Substitutions in an antibody Fv against a bacterial DNA-binding protein

A lone phenylalanine is the only aromatic residue in the site considered here, on a DNA-binding protein from Pseudomonadota. It lies in a strand just after a proline and a serine, and a helix near the C terminus supplies most of the remaining surface.

Target sequence: MTTTNEIADKIAAEQSLTKAQAKTIVESVFKQITDAALAGAETSIPSFGKFKLKDTPEREGRNPATGATIKIAASKKLTFTPGKAVKDALNG

Starting Fv: VH: QVQLVQSGAEVKKPGASVKVSCKASGYGATEAVMHWVRQAPGQGLEWMGYIIMDVGKTKYHQNFKDRVTMTRDTSISTAYMELSRLRSDDTAVYYCARENPDDLDSLAMYYWGQGTTVTVSS VL: DIVMSQSPSSLSASVGDRVTITCKSSQSLYDSEVKRNHLAWYQQKPGKSPKLLIYWASDLHSGVPDRFSGSGSGTDFTLTISSLQPEDFATYYCQQDYKNITFGQGTKLEIK

Predicted starting complex, target first:
């Protein structure tokens, strides 16, 4: 398992930053991705994938046991969708 | 302006290896998917595989997976294709080609290198 | 591999003609998530690298003359040149990227 600290430590060594500076940068990247999604914007990483907020409004469904109409609650998810090259390479 | 510049022509003997380079410049040079496609004389286009430049992950066509190695050096925005155990029917023009990194759902090849002729003869 | 079959293998036509080239895939190229077909068309002149003409079956690549168009869905696709010009003498390839990458065998267009 690769941790945020391990990512940051490698960046610090490669870019001649302190570990604290690198960790702040890594955390800021993910904060900015989250903030963009909450503002309704996608974050696209070229050839890698995109992050977006999936907003599923409240809707009606059907109870399969009784046939009765039910309400399905609204939900929000921060989602990542890998690009086609990544998906295809993983399923090779 | 996206440009793909390939290494020069190669003449090899059967059994040797060849390593072709493709230097990318412009938007997406270190992130984009780089394909390798070859074309034997008088024949059609044959996809060999691709490399995802920023992460180094590859996908090879089954016909080449035992002989091809695709690598990259992101510090100089260069992709490499190495084909080993060459035989005469590997004589072809080898192209690098790049997708549009902003269209995550397509692998269409927007930009092509000039081609590298590899001749395999005894 | 998804097999891509082009028809005809070659044809001759005159400047000003309307030309159609077909491409059939052994399985559907329609992607229900993006609601588009994974098909591209390329032009290759002798001694030159291929050039992208059409992507997503019908989207014209930047700088390509609007006499070129693509149509079709599923397994049947067509490239059309509405008024053939002398510079359109070339070989044309279709390509799928739905599952891996395969090219059609090519269609050589000769000017009478």
């Amino acid at each position: 398992m690769t941790t945020t600290n391990e990512i940051a430590d490698k960046i610090a060594a490669e870019q001649s930053l302190t570990k604290a500076q690198a960790k702040t940068i890594v955390e800021s990247v993910f904060k900015q991705i989250t903030d963009a999604a909450l503002a309704g914007a996608e974050t696209s990483i070229p050839s890698f994938g995109k992050f977006k907020l999936k907003d599923t409004p409240e809707r009606e469904g059907r109870n399969p046991a009784t046939g009765a109409t039910i309400k399905i609650a609204a939900s929000k998810k921060l989602t990542f969708t890998p690009g086609k090259a990544v998906k295809d390479a993983l399923n090779g | 302006q996206v440009q793909l510049v390939q290494s020069g022509a190669e003449v090899k003997k059967p059994g040797a290896s060849v390593k072709v380079s493709c230097k990318a410049s412009g938007y997406g040079a270190t992130e984009a998917v780089m394909h390798w496609v070859r074309q034997a004389p008088g024949q059609g286009l044959e996809w060999m595989g691709y490399i995802i430049m920023d992460v180094g992950k590859t996908k090879y066509h089954q016909n080449f997976k035992d002989r091809v190695t695709m690598t990259r050096d992101t510090s100089i925005s260069t992709a490499y294709m190495e084909l080993s155990r060459l035989r005469s029917d590997d004589t072809a023009v080898y192209y690098c080609a790049r997708e549009n990194p902003d269209d995550l759902d397509s692998l269409a090849m927007y930009y092509w290198g000039q081609g590298t002729t590899v001749t395999v003869s005894s | 591999d998804i097999v891509m079959s082009q028809s005809p293998s070659s044809l001759s036509a005159s400047v000003g003609d309307r030309v159609t080239i077909t491409c059939k895939s052994s399985q559907s190229l329609y992607d229900s998530e993006v609601k588009r077909n994974h098909l591209a068309w390329y032009q290759q002149k002798p001694g030159k690298s291929p050039k992208l003409l059409i992507y997503w079956a019908s989207d014209l690549h930047s700088g390509v003359p609007d006499r070129f168009s693509g149509s079709g869905s599923g397994t049947d696709f067509t490239l059309t040149i509405s008024s053939l010009q002398p510079e359109d003498f070339a070989t044309y390839y279709c390509q799928q990227d739905y599952k891996n990458i395969t090219f059609g065998q090519g269609t050589k267009l000769e000017i009478k």

All structures and effects below were computed, so each verdict rests on a prediction and not on an assay. Residues are numbered sequentially along each chain, and those of the antibody are marked VH or VL. Each variant was made from, and compared with, the parent sequence, meaning the best design up to that point.

1. Predicted engagement of the target by the VH Lys57Leu variant intensified. The starting Fv could not be placed reliably on the target, whereas the variant took up a defined position, with this CDR-H2 leucine grazing target Ala89 and Leu90. These nonpolar helix residues probably made better neighbours for a hydrocarbon side chain than for a charged one. The substitution was carried forward.

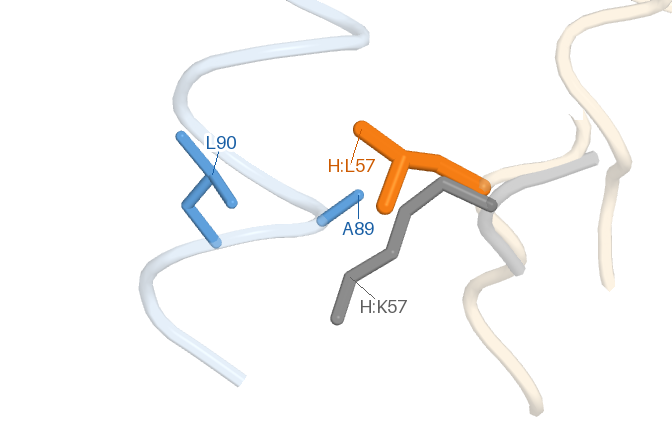
VH Lys57Leu is shown beside target Ala89 and Leu90, with the old side chain gray, the new one orange and the target residues blue. Each close-up shows one of several predicted models, with close polar atoms joined by dashes; the description keeps to bonds found in a majority of the models.

2. As a result of VH Ser106Gly, predicted affinity was neither appreciably gained nor lost. Neither residue at this CDR-H3 position made a consistent contact with the target, which suggests that the serine hydroxyl contributed little. The parent sequence was retained.

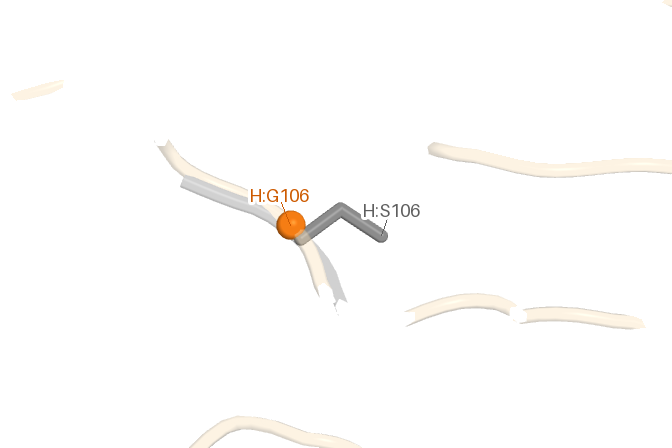
VH Ser106Gly is shown with no target residue near enough to be drawn.

3. Had VH Tyr27Arg + Leu57Asp + Leu107Val gone ahead, the parent sequence would have been by far the better predicted binder. In the parent, VH Leu107 of CDR-H3 lay against target Lys84 and Ala85, VH Leu57 skimmed the helix, and VH Tyr27 had no regular partner. The variant had no dependable binding position and was set aside. Returning a charge to VH 57 and shortening VH 107 were both plausible causes, but their effects could not be separated.

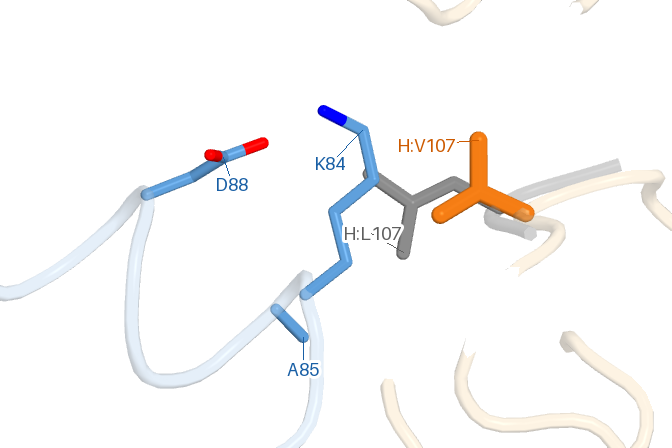
VH Leu107Val is overlaid on the parent's pose, beside target Lys84, Ala85 and Asp88.

4. Modelled engagement by the VH Glu31Phe + VH Tyr50Lys + VL Tyr98Asp variant waned. All three original residues touched the target: VH Glu31 rested on Pro46, VH Tyr50 covered Ala85 and hydrogen-bonded to its backbone, and the main chain of VL Tyr98 bonded to Lys84. The variant's placement was too uncertain to show which change mattered, and none was kept.

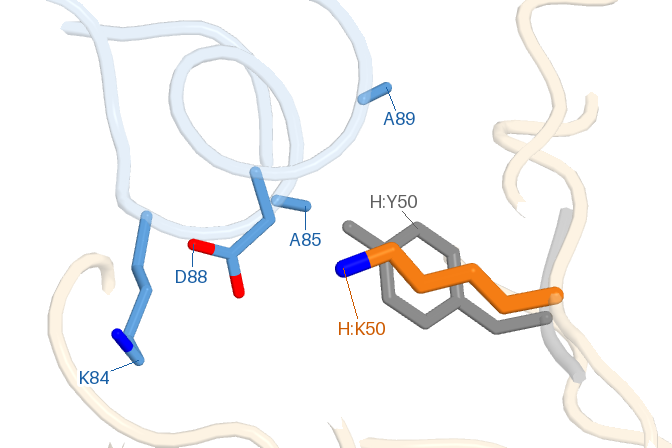
VH Tyr50Lys is shown with target Lys84, Ala85, Asp88 and Ala89.

5. With VH Met34Ile + VL Lys35Gly + VL His38Arg, computed affinity stayed about level. The first two positions had no lasting target contact before or after. Arginine at VL 38, in CDR-L1, lay against target Lys84 as histidine had, but brought a like charge close to it. New contacts from VH Glu31 to target Ser47 and from VH Val33 to target Ala85 may have offset the repulsion. The parent sequence stood.

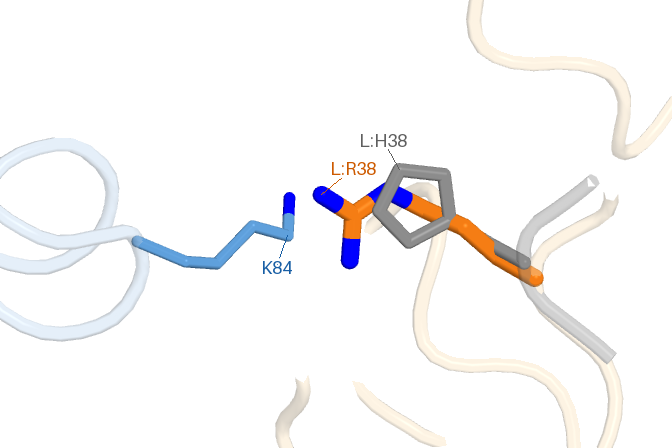
VL His38Arg is shown next to target Lys84.

6. Set against VH Tyr27Arg + Pro101Val + Leu107Phe, the parent sequence remained the better predicted binder. Valine at VH 101 still met target Pro46 but lacked the proline's main-chain hydrogen bond with target Ser47. VH Phe107 kept the leucine's partners, and VH 27 stayed out of contact. Elsewhere, VL Asp97 gained packing against target Lys84, but VH Val55 left target Phe48, and VH Leu104 left target Ser47 and Gly83. Losing a rigid proline or adding a bulky ring may have shifted CDR-H3.

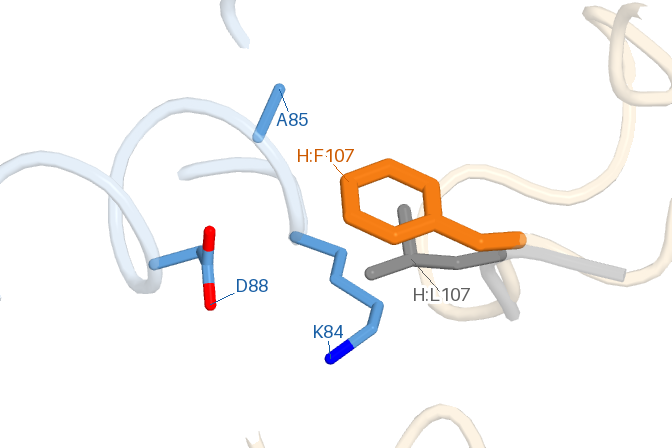
VH Leu107Phe is shown with target Lys84, Ala85 and Asp88.

7. Predicted engagement by the VH Ile52Trp variant waned sharply. The CDR-H2 isoleucine had nestled against target Ala85 and Val86, and with tryptophan no reliable complex emerged. The large indole probably could not fit where the antibody approached the helix so closely. Isoleucine was retained.

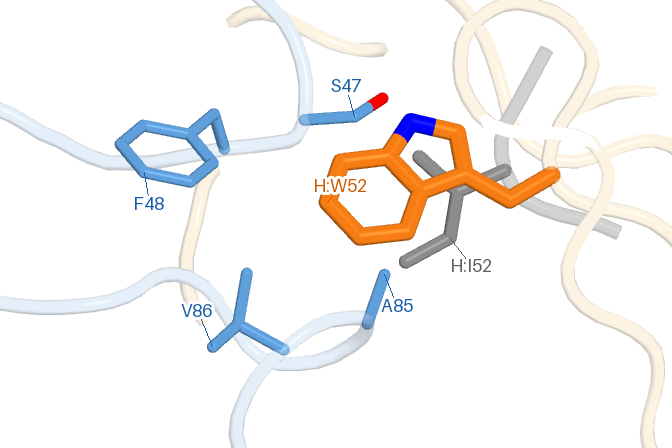
VH Ile52Trp is shown among target Ser47, Phe48, Ala85 and Val86.

8. As a result of VH Glu31Asp + Ala32Ser + Met53Val, expected affinity was essentially unaltered. In CDR-H1, residue 31 exchanged packing on target Pro46 for a hydrogen bond from its backbone to target Ser47, which residue 32 still only brushed. VH 53 had no consistent contact in either form, while VH Leu57 settled against target Leu90. These conservative changes seemed to trade one modest contact for another and were not adopted.

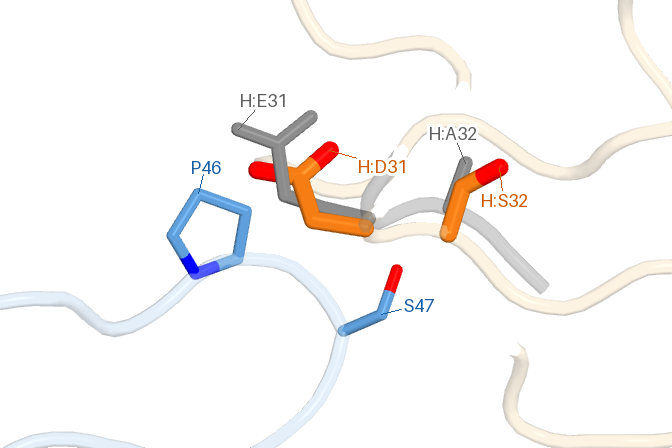
VH Glu31Asp + Ala32Ser are shown with target Pro46 and Ser47.

9. Had VH Leu57Ile + Thr58Tyr + Leu107Ile been adopted, it would have displaced a better predicted binder, so the parent sequence stayed. VH Ile57 grazed target Ala89 but no longer Leu90, and VH Ile107 held target Ala85 but not Lys84. Tyrosine at VH 58 touched target Ala89 as lightly as threonine had, and VH Lys59 gained packing on target Gly92. Each isoleucine thus lost a partner, suggesting that branching nearer the backbone reduced useful reach, although neither was tested alone.

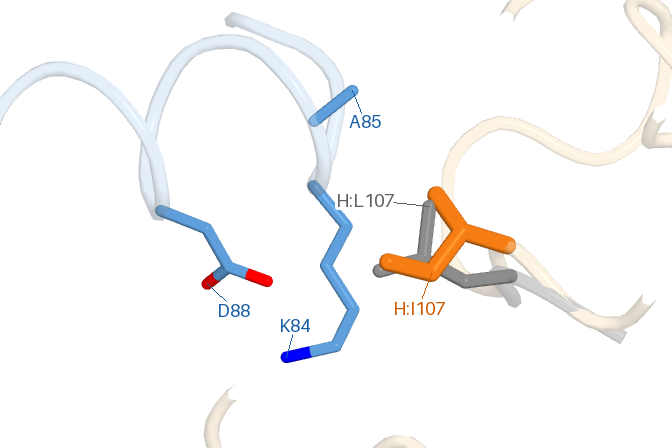
VH Leu107Ile is shown with target Lys84, Ala85 and Asp88.

10. Modelled engagement by the variant carrying only VH Tyr50Lys fell steeply. The tyrosine had supplied both packing and a hydrogen bond at target Ala85, and with lysine the Fv could not be positioned with confidence. A flexible, charged chain was presumably a poor replacement for a ring against this small nonpolar residue. The substitution, again rejected, may also have contributed to the decline of variant 4.

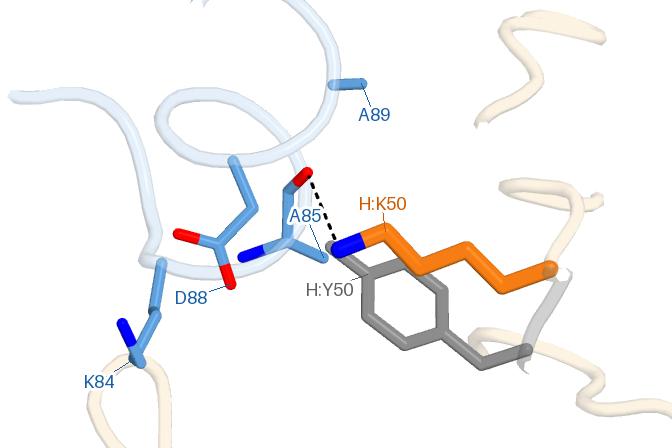
VH Tyr50Lys is shown beside target Lys84, Ala85, Asp88 and Ala89.

11. As a result of VL Asp97Gln, predicted affinity was lost relative to the parent sequence. This CDR-L3 position bonded to target Lys84 through its backbone in both forms. VH Leu104 moved off target Gly83 and onto Pro46, while VH Glu31 and Leu57 gained contacts, so the contacts gave no clear explanation. The aspartate, which was kept, may have helped by placing a negative charge near the target lysine.

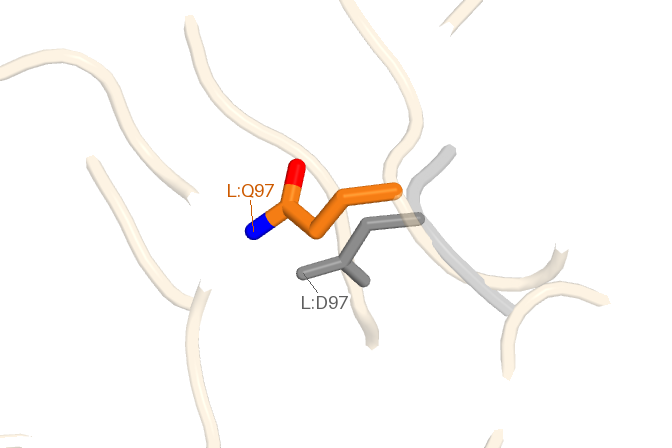
VL Asp97Gln is shown with no target residue close enough to be drawn.

12. When VH Glu99Asn was introduced, the parent sequence was outperformed as a predicted binder. Both residues at this CDR-H3 position hydrogen-bonded to target Ser47, but a neutral amide may have done so at a lower cost in shedding water than a carboxylate. The backbone of VH Glu31 also gained a bond to that serine, although the same bond had appeared in variants 5 and 11 without net benefit. VH Asn99 joined VH Leu57 in the parent sequence.

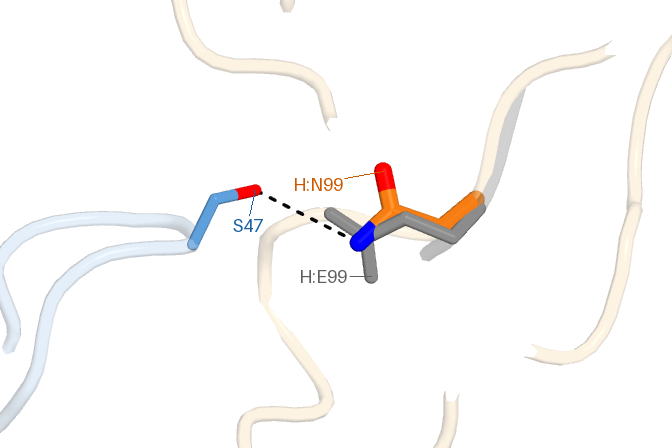
VH Glu99Asn is shown next to target Ser47.

13. Computed engagement by the VH Tyr50Trp variant weakened. Tryptophan lay across target Ala85 and Ala89 but made no hydrogen bond to the Ala85 backbone. VH Asn99 lost its bond to target Ser47, and VH Leu57 replaced VH Lys59 in packing on target Ala89. A new salt bridge from VL Glu33 to target Lys87 did not make up the difference. The larger ring probably nudged the interface out of register, and tyrosine was retained.

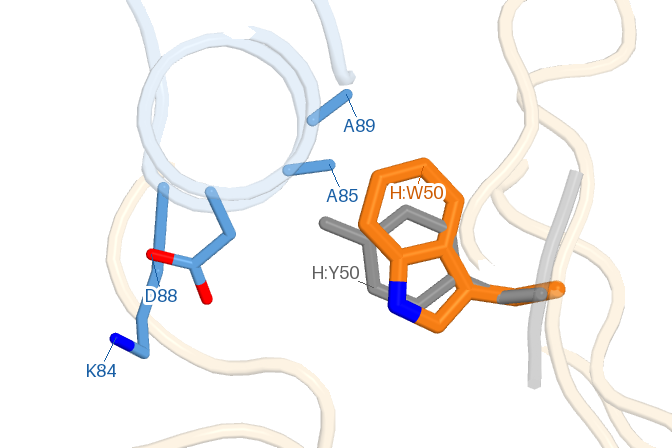
VH Tyr50Trp is shown with target Lys84, Ala85, Asp88 and Ala89.

14. Following VH Tyr50Phe, predicted affinity showed no clear gain or loss. Phenylalanine gave up the hydrogen bond but contacted target Ala85, Asp88 and Ala89, while VH Lys59 lost packing on target Asp88 and bonded to the backbone of target Asn91. Taken with the lysine and tryptophan results, this suggested that a six-membered aromatic ring mattered more than its hydroxyl. The parent sequence was unchanged.

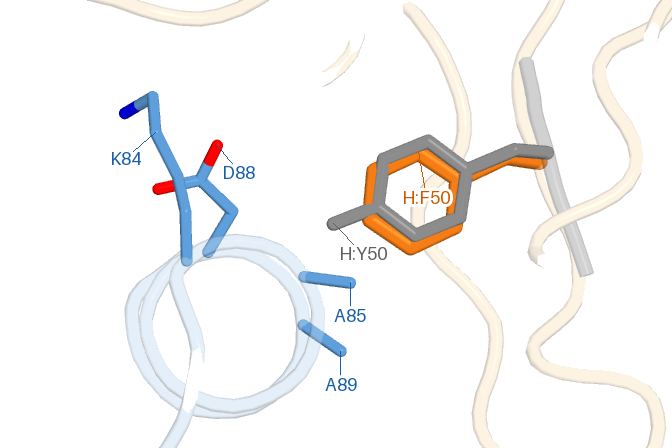
VH Tyr50Phe is shown with target Lys84, Ala85, Asp88 and Ala89.

15. When VH Asp54Leu + VH Asp102Phe + VL Val34Ala was introduced, the parent sequence was far outperformed in predicted binding. VH Asp54 had lacked a stable contact, whereas leucine packed against target Phe48. VH Asp102 had only grazed target Pro46, whereas phenylalanine rested on it. VL 34 remained out of contact. In addition, VH Leu57 closed onto target Ala89, and VH Lys59 bonded to the backbone of target Gly92. Replacing two carboxylates with nonpolar groups plausibly buried the target's phenyl and proline rings, but no single substitution could be credited. All three were carried forward.

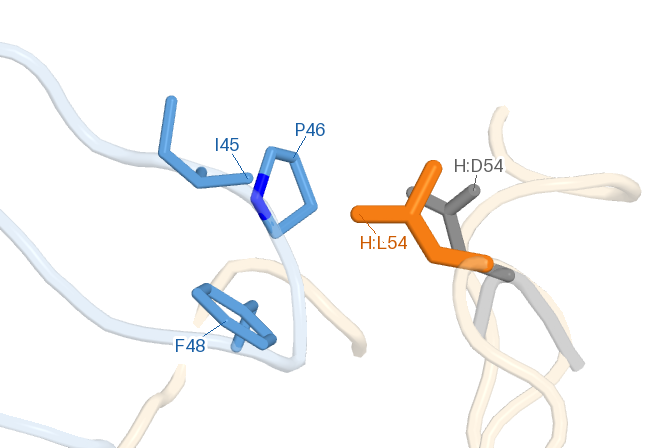
VH Asp54Leu is shown with target Ile45, Pro46 and Phe48.

16. Predicted engagement by the VH Tyr50Met + VH Asn99Ile + VL Asp97Ser variant diminished. Methionine kept contact with target Ala85 but offered neither ring nor hydrogen bond, and isoleucine merely brushed target Ser47, to which asparagine had bonded. Serine preserved the backbone bond to target Lys84 but removed a negative charge. VH Lys59 lost its bond to target Gly92, while VL Glu33 paired with target Lys87. Any of the three substitutions could have contributed, and none was kept.

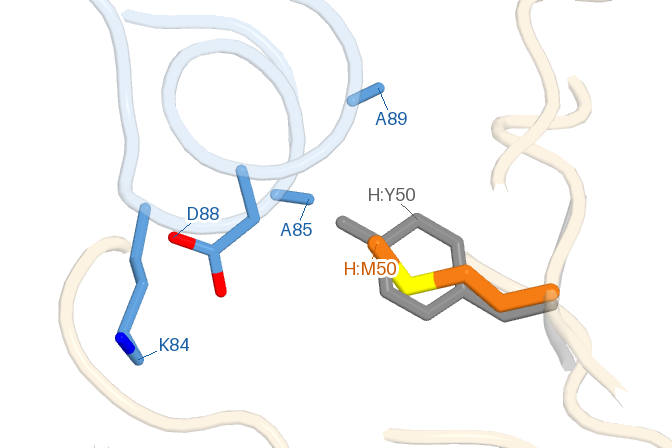
VH Tyr50Met is shown with target Lys84, Ala85, Asp88 and Ala89.

17. As a result of VH Lys59Ser, modelled affinity remained much the same. The CDR-H2 lysine had bonded to the backbones of target Asp88 and Gly92 and lain along Asp88 and Ala89. Serine kept only the Ala89 contact, while VH Leu104 gained one with target Pro46. The lysine's bonds may have been worth little because water could replace them. The parent sequence was retained.

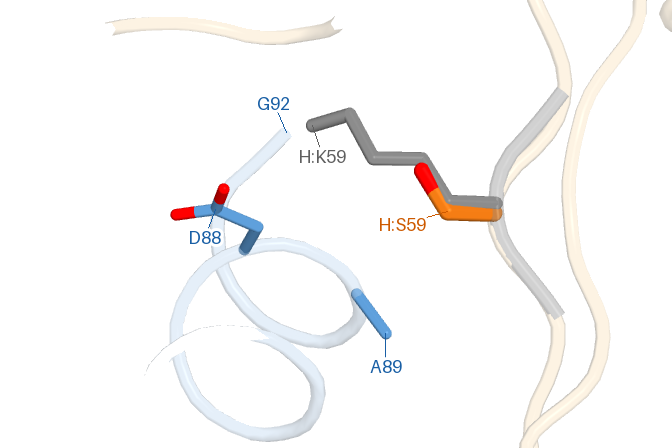
VH Lys59Ser is shown with target Asp88, Ala89 and Gly92.

Variant 15 ranked best overall, with a confidently modelled interface and far better predicted binding than the starting Fv. It carried VH Asp54Leu + Lys57Leu + Glu99Asn + Asp102Phe together with VL Val34Ala.

Final Fv: VH: QVQLVQSGAEVKKPGASVKVSCKASGYGATEAVMHWVRQAPGQGLEWMGYIIMLVGLTKYHQNFKDRVTMTRDTSISTAYMELSRLRSDDTAVYYCARNNPFDLDSLAMYYWGQGTTVTVSS VL: DIVMSQSPSSLSASVGDRVTITCKSSQSLYDSEAKRNHLAWYQQKPGKSPKLLIYWASDLHSGVPDRFSGSGSGTDFTLTISSLQPEDFATYYCQQDYKNITFGQGTKLEIK

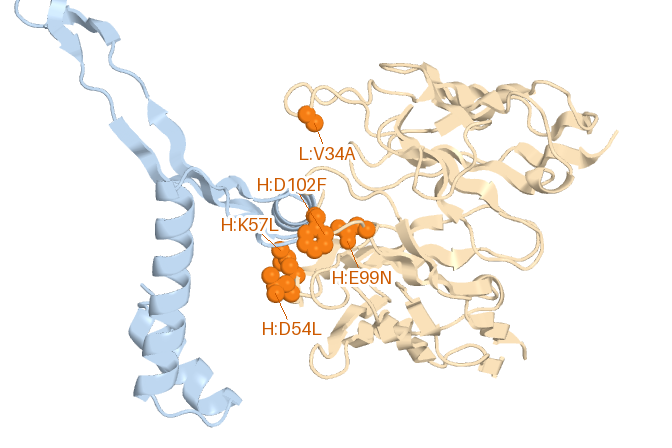
The whole final complex is shown with the target pale blue, the Fv pale orange and the side chains that differ from the start as orange spheres.

Along the target helix, the predictions favored nonpolar side chains of closely matched size. These were tyrosine or phenylalanine at VH 50 over target Ala85, isoleucine at VH 52 against target Ala85 and Val86, and leucine at VH 57 against target Val86, Ala89 and Leu90. On the evidence of combined substitutions, they also favored leucine at VH 107 beside target Lys84, and hydrophobic cover for target Phe48 and Pro46 from VH Leu54 and Phe102.

The favored polar contacts centred on two target residues. Ser47 was held by the neutral VH Asn99 and by the backbones of VH Glu31, Val33 and Pro101. Lys84 was held by the backbones of VH Leu104, VL Asp97 and VL Tyr98, with aspartate preferred to glutamine at VL 97. The predictions argued against lysine at VH 50, charge at VH 57 and tryptophan at VH 50 or 52, whereas VH 59 and 106 tolerated smaller residues.